The target was a DUF1934 domain-containing protein from Bacillota.

Target sequence: MEGNVKVHVESRTRLPDMEDVLHFRGSGTLERTPSGWQLRYQARSDEDGSLMTSELWLEDCGCVTLRSGNSYRMRLDPAAPTALHLPTEEGVLALDVAAHELLWELEQEEQGHITLDYSLHMGQTPVSALTVRLELYQE

Starting nanobody, numbered sequentially along its chain: EVQLVESGGGLVQPGGSLRLSCAASGGSISGSITGWFRQAPGKEREFVAAIRARRGITAYADSVKGRFTISADNSKNTAYLQMNSLKPEDTAVYYCAKLDAFPFHDWGQGTLVTVSS

Here is the predicted structure of the unmutated complex.
């Protein structure tokens, strides 16, 4: 499927003592590239109306790169941990990213899905585990 | 995007108290899990506390239980960390985060707390 899509996002975040699920709804464009897929979309949280602008590059090799807004890019690589460095006024906040399961089915015409299962750490300290599901509907 | 701004850090004597604030814009504090992390000089980063205000759920690291209290005020769109009975080992940069924001959460800029004579 290619072109204009509706996007539903379910983001499940797990911490040791609590869990939360957020739902976002919006629209974007899905494109086939020589090496995979590119999704660009905007969506708003059902919970508080906050806007998420995101780009996903889904590589046929199994890696995923995400960008939120116009800022930092995060790479998910099931073969090896990756890192993200966020400059702050009080220093650099380093996040280690462990990808677990990254799956997508986008060849069908009417509906596609993407599942990103990954966790974030600060050094050896766990921050969170995320399971993100995107459902795409041809517009 | 949600922006988070921490405040309330500073120098305090052992046994003293501070209250950290994490003000949010572009989203709701009560619509997510808000957490605090800290990094002391030369030490690993560690979890401090988290709150999911709409569900009445809080969590604390063992090292701060009974001394620190996390709370949220929806009318000010702000989360708070009340830190009592402070010890020199509480000296760190404290970061707030919105911990259910895809893809890598929203993070504040940090606020320094120094506990020293």
């Amino acid at each position: 499927m290619e072109g204009n899509v509706k996007v539903h996002v379910e983001s499940r975040t797990r911490l040791p003592d609590m869990e939360d699920v957020l739902h976002f709804r919006g629209s974007g464009t899905l494109e086939r590239t020589p090496s995979g897929w590119q999704l660009r979309y905007q969506a708003r949280s059902d919970e508080d109306g906050s806007l998420m602008t995101s780009e996903l590059w889904l590589e046929d090799c199994g890696c995923v790169t995400l960008r939120s807004g116009n800022s930092y890019r995060m790479r998910l690589d099931p073969a090896a941990p990756t890192a993200l460095h966020l400059p702050t006024e009080e220093g650099v906040l380093a996040l280690d990213v462990a990808a677990h399961e990254l799956l997508w089915e986008l060849e069908q015409e009417e509906q596609g899905h993407i599942t990103l299962d990954y966790s974030l750490h600060m050094g050896q300290t766990p921050v969170s585990a995320l399971t993100v599901r995107l459902e795409l509907y041809q517009e | 995007e949600v922006q988070l701004v921490e405040s309330g850090g500073g120098l305090v004597q052992p046994g003293g108290s501070l209250r950290l604030s994490c003000a949010a814009s572009g989203g709701s504090i009560s619509g997510s899990i808000t957490g605090w992390f800290r990094q002391a000089p030369g030490k690993e980063r560690e979890f401090v506390a988290a709150i999911r205000a709409r569900r009445g759920i809080t969590a604390y690291a063992d090292s701060v239980k009974g001394r620190f209290t996390i709370s949220a005020d929806n009318s000010k769109n702000t989360a708070y960390l009340q830190m009592n009975s402070l010890k020199p080992e509480d000296t760190a940069v404290y970061y707030c985060a919105k911990l259910d924001a895809f893809p890598f959460h929203d993070w504040g800029q940090g606020t320094l707390v120094t506990v020293s004579s």

All structures and binding outcomes here were computed, and none was tested by experiment.

## Step 1: positions 101 and 104

Two CDR3 replacements came first: A to G at position 101, which had no steady target contact, and F to Y at position 104, which lay against target M74, L84 and L86. Predicted binding improved, and this design became the current lead. Y104 kept those contacts and added a hydrogen bond to the backbone of target Y72. Its hydroxyl may have anchored the ring, although added flexibility from G101 could also have helped.

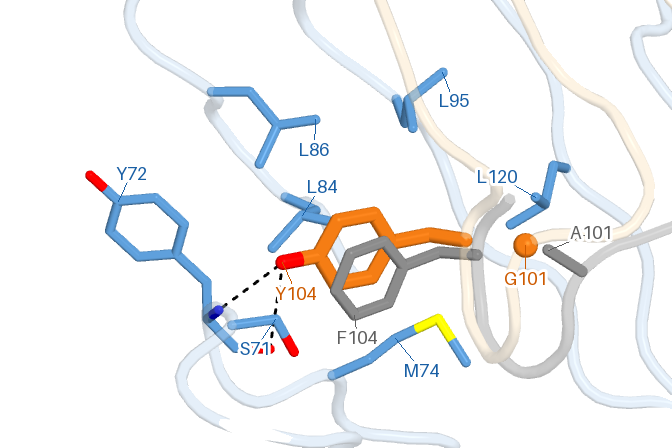
F to Y at position 104 and A to G at position 101, with old side chains gray, new ones orange, and target residues including Y72, M74, L84 and L86 blue. Each close-up shows one of several predicted models, with close polar atoms joined by dashes; the text follows the consensus of the predictions, so the two can differ.

## Step 2: positions 28 and 33

CDR1 received S to K at position 28, which grazed target D48, and I to Q at position 33, which rested on target L15, M18, E19 and D20. The variant ranked worse. K28 lay against D48, while Q33 kept only M18 and D20. A polar amide probably suited this partly hydrophobic patch less well.

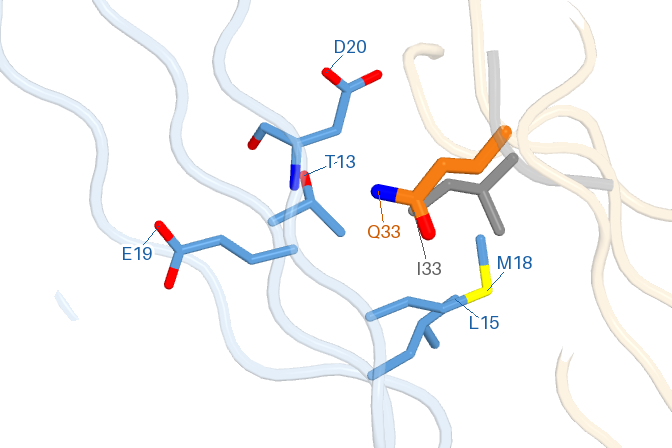
I to Q at position 33, near target L15, M18 and D20.

## Step 3: position 32

The only replacement was S to G at position 32, a CDR1 residue in faint contact with target D20. The result was expected to be a weaker binder. G32 brushed D20 just as lightly, so the contacts offered no explanation.

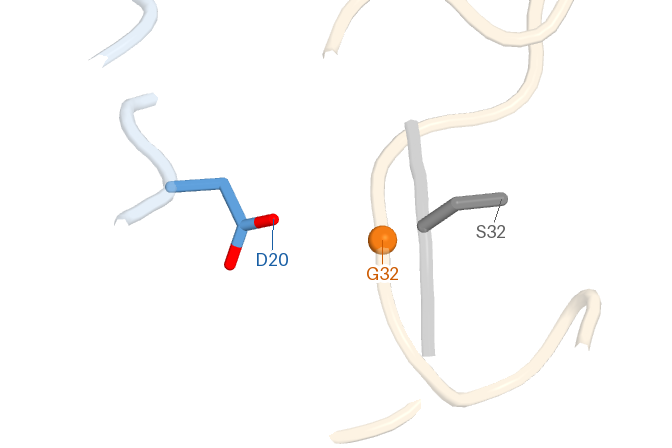
S to G at position 32, beside target D20.

## Step 4: positions 52 and 103

This step paired R to Y at position 52 in CDR2 with P to I at position 103. R52 had bonded to target D20 and the E19 backbone, while P103 touched target L66 and M74 and made a backbone hydrogen bond to Y118. Predicted binding was essentially unchanged, and neither replacement was kept. The pose shifted, Y52 hydrogen-bonded to target E47, and I103 entered a hydrophobic pocket including target Y72, M74, L84, L86 and L120. Better packing may have offset the lost salt bridge to D20.

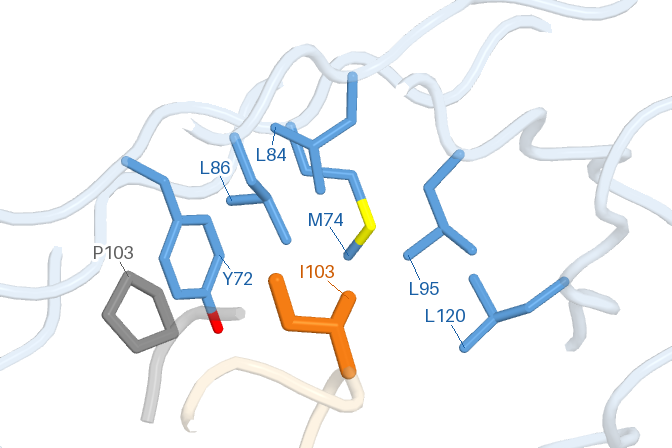
P to I at position 103 among target Y72, M74, L84 and L86, with the old binder overlaid on the new pose.

## Step 5: positions 31 and 55

Next came G to S at position 31, which skimmed target D20 and L22, and R to K at position 55, which had no lasting contact. The design ranked better and became the current lead. S31 hydrogen-bonded to target D48 while K55 remained unengaged, making the small hydroxyl the likelier contributor.

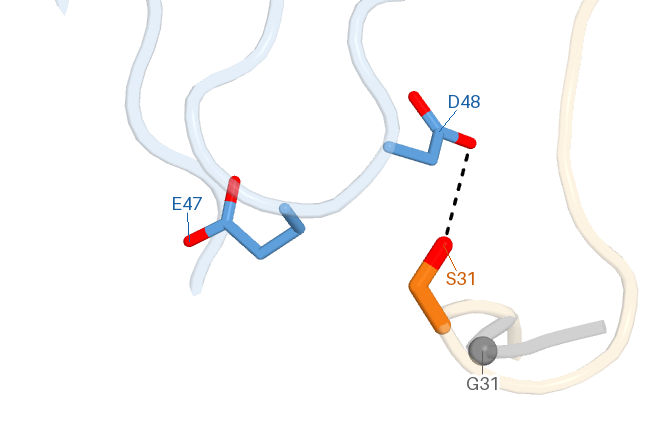
G to S at position 31, near target E47 and D48.

## Step 6: position 100

The replacement was D to E at position 100, where the aspartate touched target T13 and the like-charged D20. Predicted binding was reduced. E100 met target L22 and approached D48, so the longer side chain seemed to relocate the repulsion without relieving it.

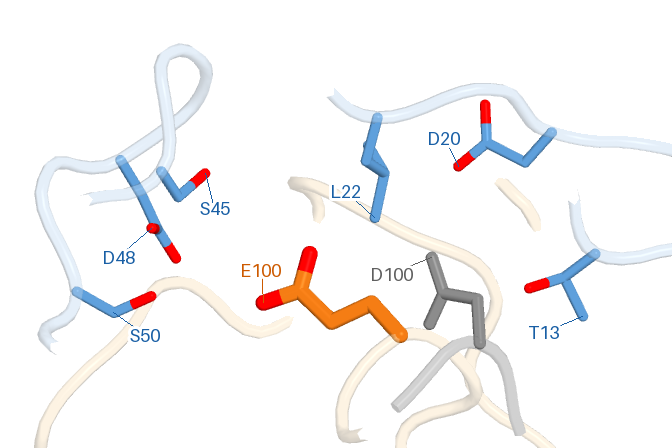
D to E at position 100, amid target T13, D20, L22 and D48.

## Step 7: positions 27, 50 and 102

The replacements were G to N at position 27, A to V at position 50 and F to Y at position 102. On the target, G27 had grazed D48 and S50, A50 had touched M18, and F102 had nestled against M52, L66 and V132. The combination ranked worse. N27 hydrogen-bonded to target S50, and the other two kept their partners. A hydroxyl in the nonpolar site around Y102 was one possible cost.

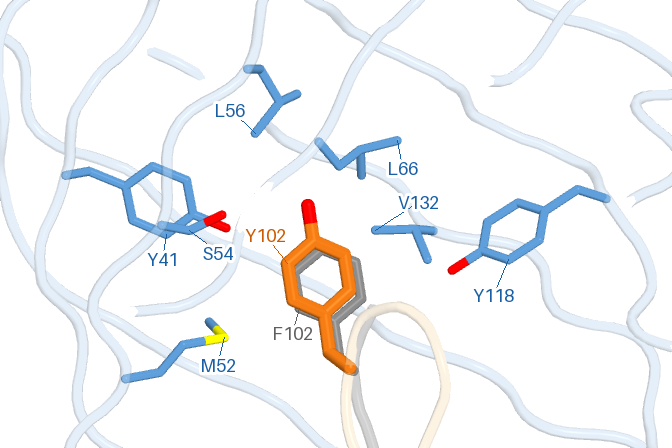
F to Y at position 102, among target M52, L66 and V132.

## Step 8: positions 27 and 28

G to D at position 27 accompanied S to L at position 28, where the serine lay against target D48 and hydrogen-bonded to it through its backbone. Predicted binding fell sharply. D27 found no steady partner, and L28 hardly reached D48. An acid near an acidic loop, or a bulky neighbor, may have dislodged CDR1.

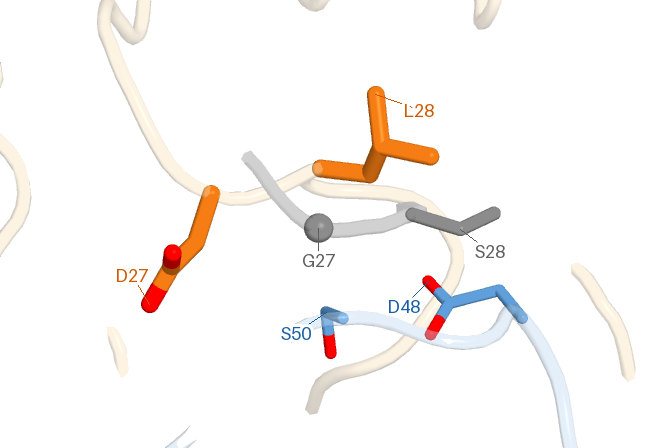
G to D at position 27 and S to L at position 28, near target D48 and S50.

## Step 9: positions 57 and 102

I to V at position 57, against target M18, was combined with F to I at position 102, against target M52, L66 and V132. A weaker binder was predicted. V57 retained M18, whereas I102 lost L66 and picked up target S11 and F24. The branched side chain may have filled the site less well than the ring.

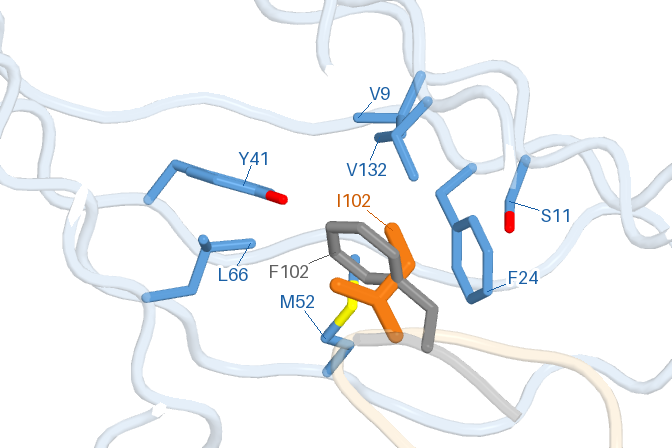
F to I at position 102, with target S11, F24, M52, L66 and V132.

## Step 10: positions 31 and 50

This step made S to R at position 31, the hydrogen-bond partner of target D48, and A to S at position 50, on target M18. It ranked worse. Binder S50 still touched M18, but R31 lay against target E47, and both S31's bond and S28's backbone bond to D48 were gone. Positive charge apparently did not make up for that close fit.

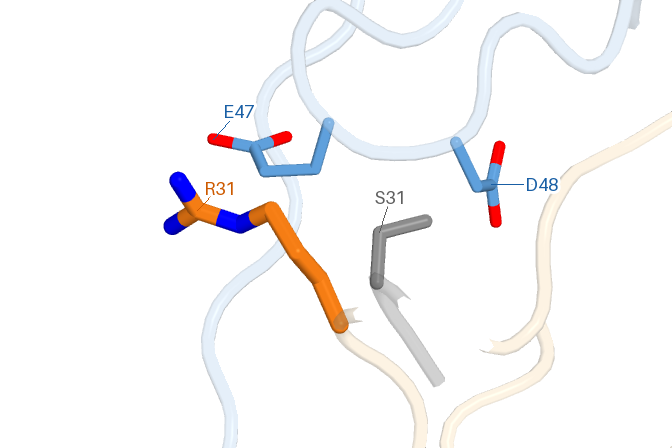
S to R at position 31, beside target E47 and D48.

## Step 11: position 104

Y to W at position 104 replaced a ring that hydrogen-bonded to target S71 and the Y72 backbone and sat against M74, L84 and L86. The variant was expected to be a much weaker binder. W104 lost both bonds and L86, while reaching target S68. Since phenylalanine had also reached L86, the larger indole probably fitted the pocket poorly.

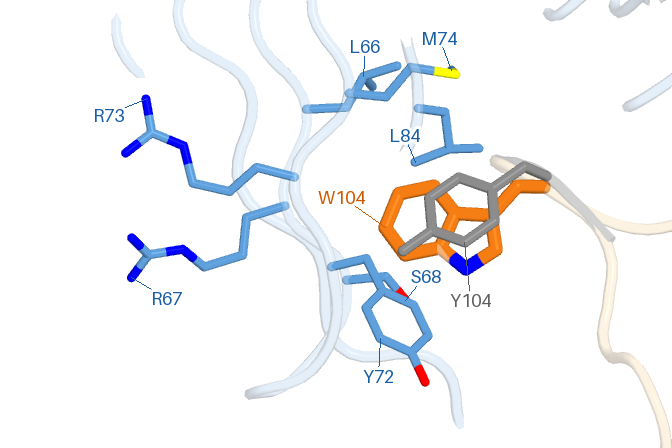
Y to W at position 104, among target S68, Y72, M74 and L84.

## Step 12: positions 31 and 103

S to P at position 31, bonded to target D48, came with P to G at position 103, which touched target L66 and S68 and bonded to Y118. Predicted binding was greatly reduced. P31 met D48 without a hydrogen bond, and G103 made only glancing contacts. Losing the hydroxyl, the proline's packing and rigidity, or both could account for this.

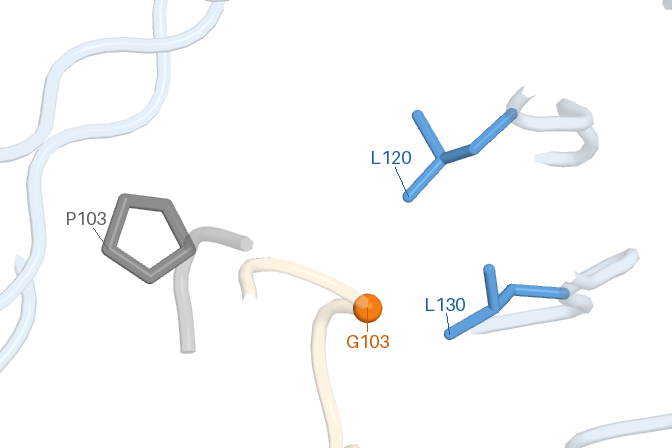
P to G at position 103 near target L120 and L130, with the old binder overlaid on the new pose.

## Step 13: position 105

H to P at position 105 altered a CDR3 residue that touched target L120 and V127 and hydrogen-bonded to S128. The design ranked better and took over as the current lead. P105 kept only L120, but the framework gained contacts, with F37 meeting target T125 and R45 bonding to target V92 and T125. Proline may have stiffened the loop in a favorable shape.

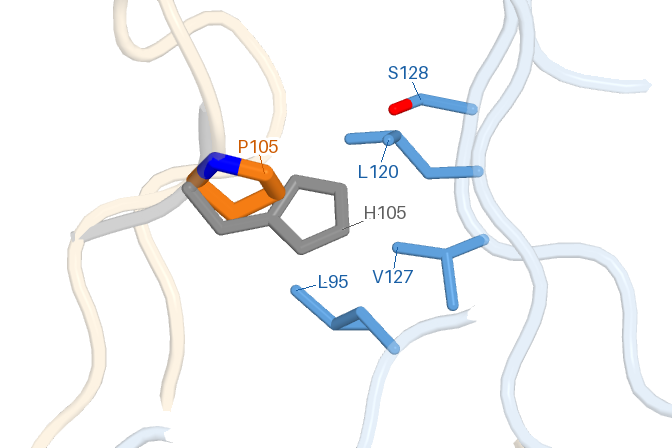
H to P at position 105, near target L120, V127 and S128.

## Step 14: positions 54, 57 and 103

The replacements were R to L at position 54, which grazed target E47, I to L at position 57, on target M18, and P to I at position 103, on target L66 and S68. The variant ranked far worse. L54 had no steady partner and L57 stayed on M18. Unlike in step 4, I103 kept proline's contacts instead of entering the neighboring pocket. The cause was unclear, though losing a positive charge near E47 may have contributed.

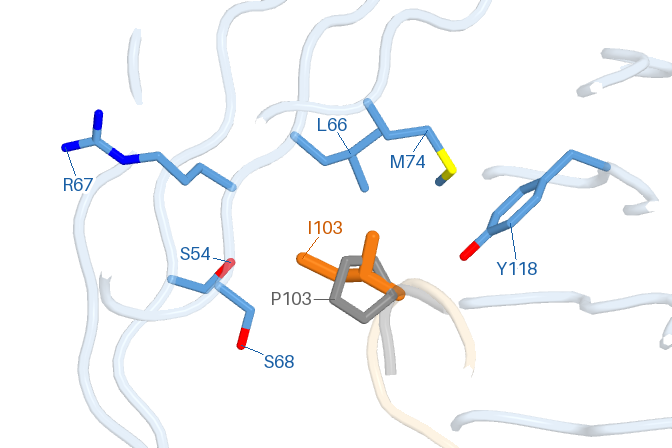
P to I at position 103, beside target L66, S68 and Y118.

## Step 15: positions 99, 103 and 104

CDR3 received L to H at position 99, P to I at position 103 and Y to F at position 104. On the target, L99 had touched L15, P103 had rested on L66 and S68, and Y104 had occupied the pocket by M74, L84 and L86. The design was expected to be a stronger binder and became the current lead. The pose shifted: I103 took over that pocket, F104 moved to target L15 and V127, and H99 met target T13 and L130. The gain probably reflected this joint repacking, since isoleucine had not brought improvement in its earlier combinations.

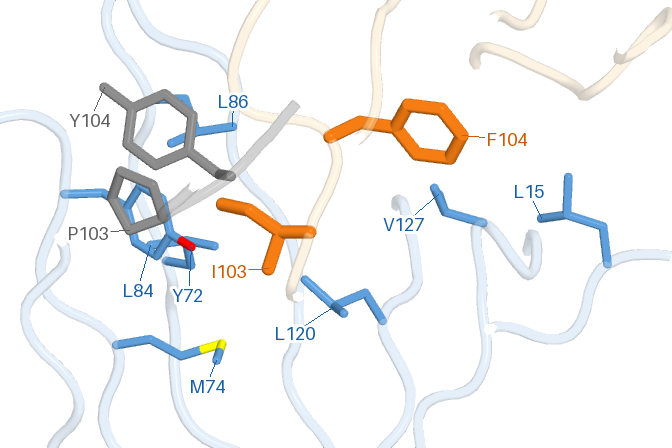
P to I at position 103 and Y to F at position 104 with target L15, M74, L84, L86 and V127, the old binder overlaid on the new pose.

## Step 16: positions 52 and 54

CDR2 received R to Y at position 52, now salt-bridged to target D20 and E47, and R to P at position 54, bridged to E47. Predicted binding dropped steeply. Y52 lay against target D20 and L22, P54 lost steady contact, and S31 let go of target D48. Removing both charges likely loosened the hold on this acidic surface.

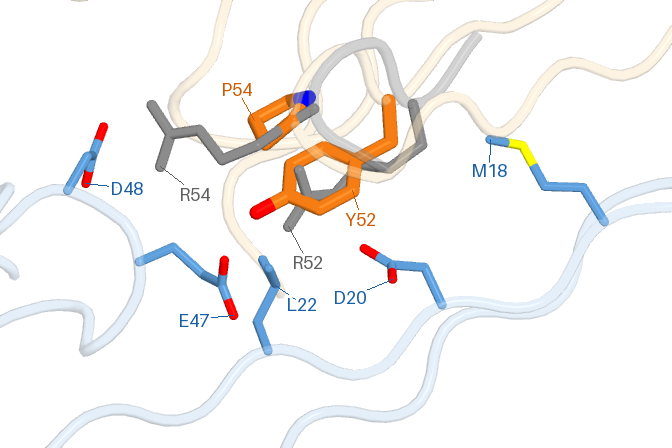
R to Y at position 52 and R to P at position 54, near target D20, L22 and E47.

## Step 17: positions 100, 103 and 104

D to S at position 100, hydrogen-bonded to target Y72, joined I to K at position 103, in the hydrophobic pocket, and F to N at position 104, against target L15 and V127. The variant ranked far worse. On the target, S100 only brushed L22 and F24, K103 touched just S68, and N104 just L84. Polar side chains probably could not replace the lost hydrophobic packing.

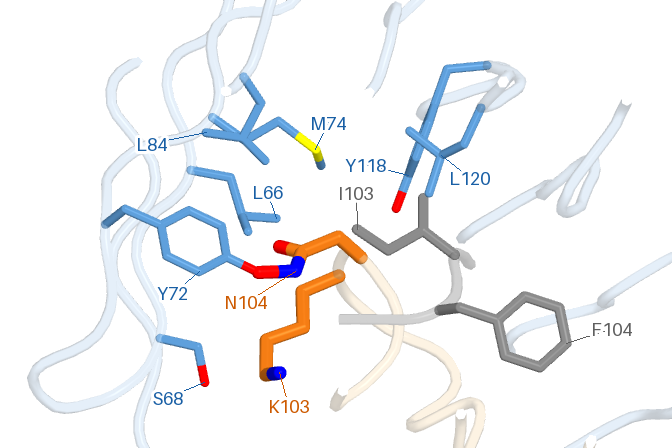
I to K at position 103 and F to N at position 104 near target S68, M74 and L84, with the old binder overlaid on the new pose.

## What the predictions favored

The best design was that of step 15, which ranked far better than the start and had a confidently predicted interface. It carried the new residues S31, K55, H99, G101, I103 and P105, with position 104 back to phenylalanine.

Final sequence: EVQLVESGGGLVQPGGSLRLSCAASGGSISSSITGWFRQAPGKEREFVAAIRARKGITAYADSVKGRFTISADNSKNTAYLQMNSLKPEDTAVYYCAKHDGFIFPDWGQGTLVTVSS

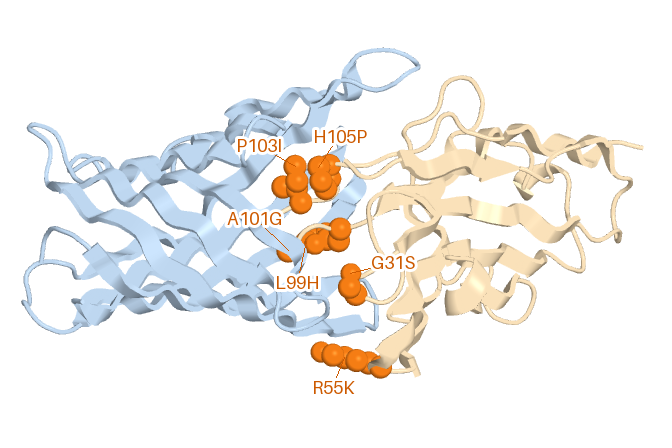
The final complex, with the target pale blue, the binder pale orange, and side chains differing from the start as orange spheres.

The predictions favored a hydrophobic CDR3 laid against the target's strands: F102 against target M52, L66 and V132, I103 in the pocket of Y72, M74, L84, L86 and L120, and F104 on L15 and V127, followed by a rigid P105. Nonpolar I33, A50 and I57 covered target M18, and framework W107 covered target L93 and M122. The target's acidic D20, E47 and D48 were best met by basic residues at binder positions 52, 54 and 55 and a small hydrogen-bond donor at position 31.

The clearest things to avoid, each tested alone in the earlier pose, were glycine at position 32, glutamate at 100 and tryptophan at 104. Combined replacements also argued against polar residues at both 103 and 104, removing the CDR2 arginines, and placing acid or bulk at positions 27 and 28.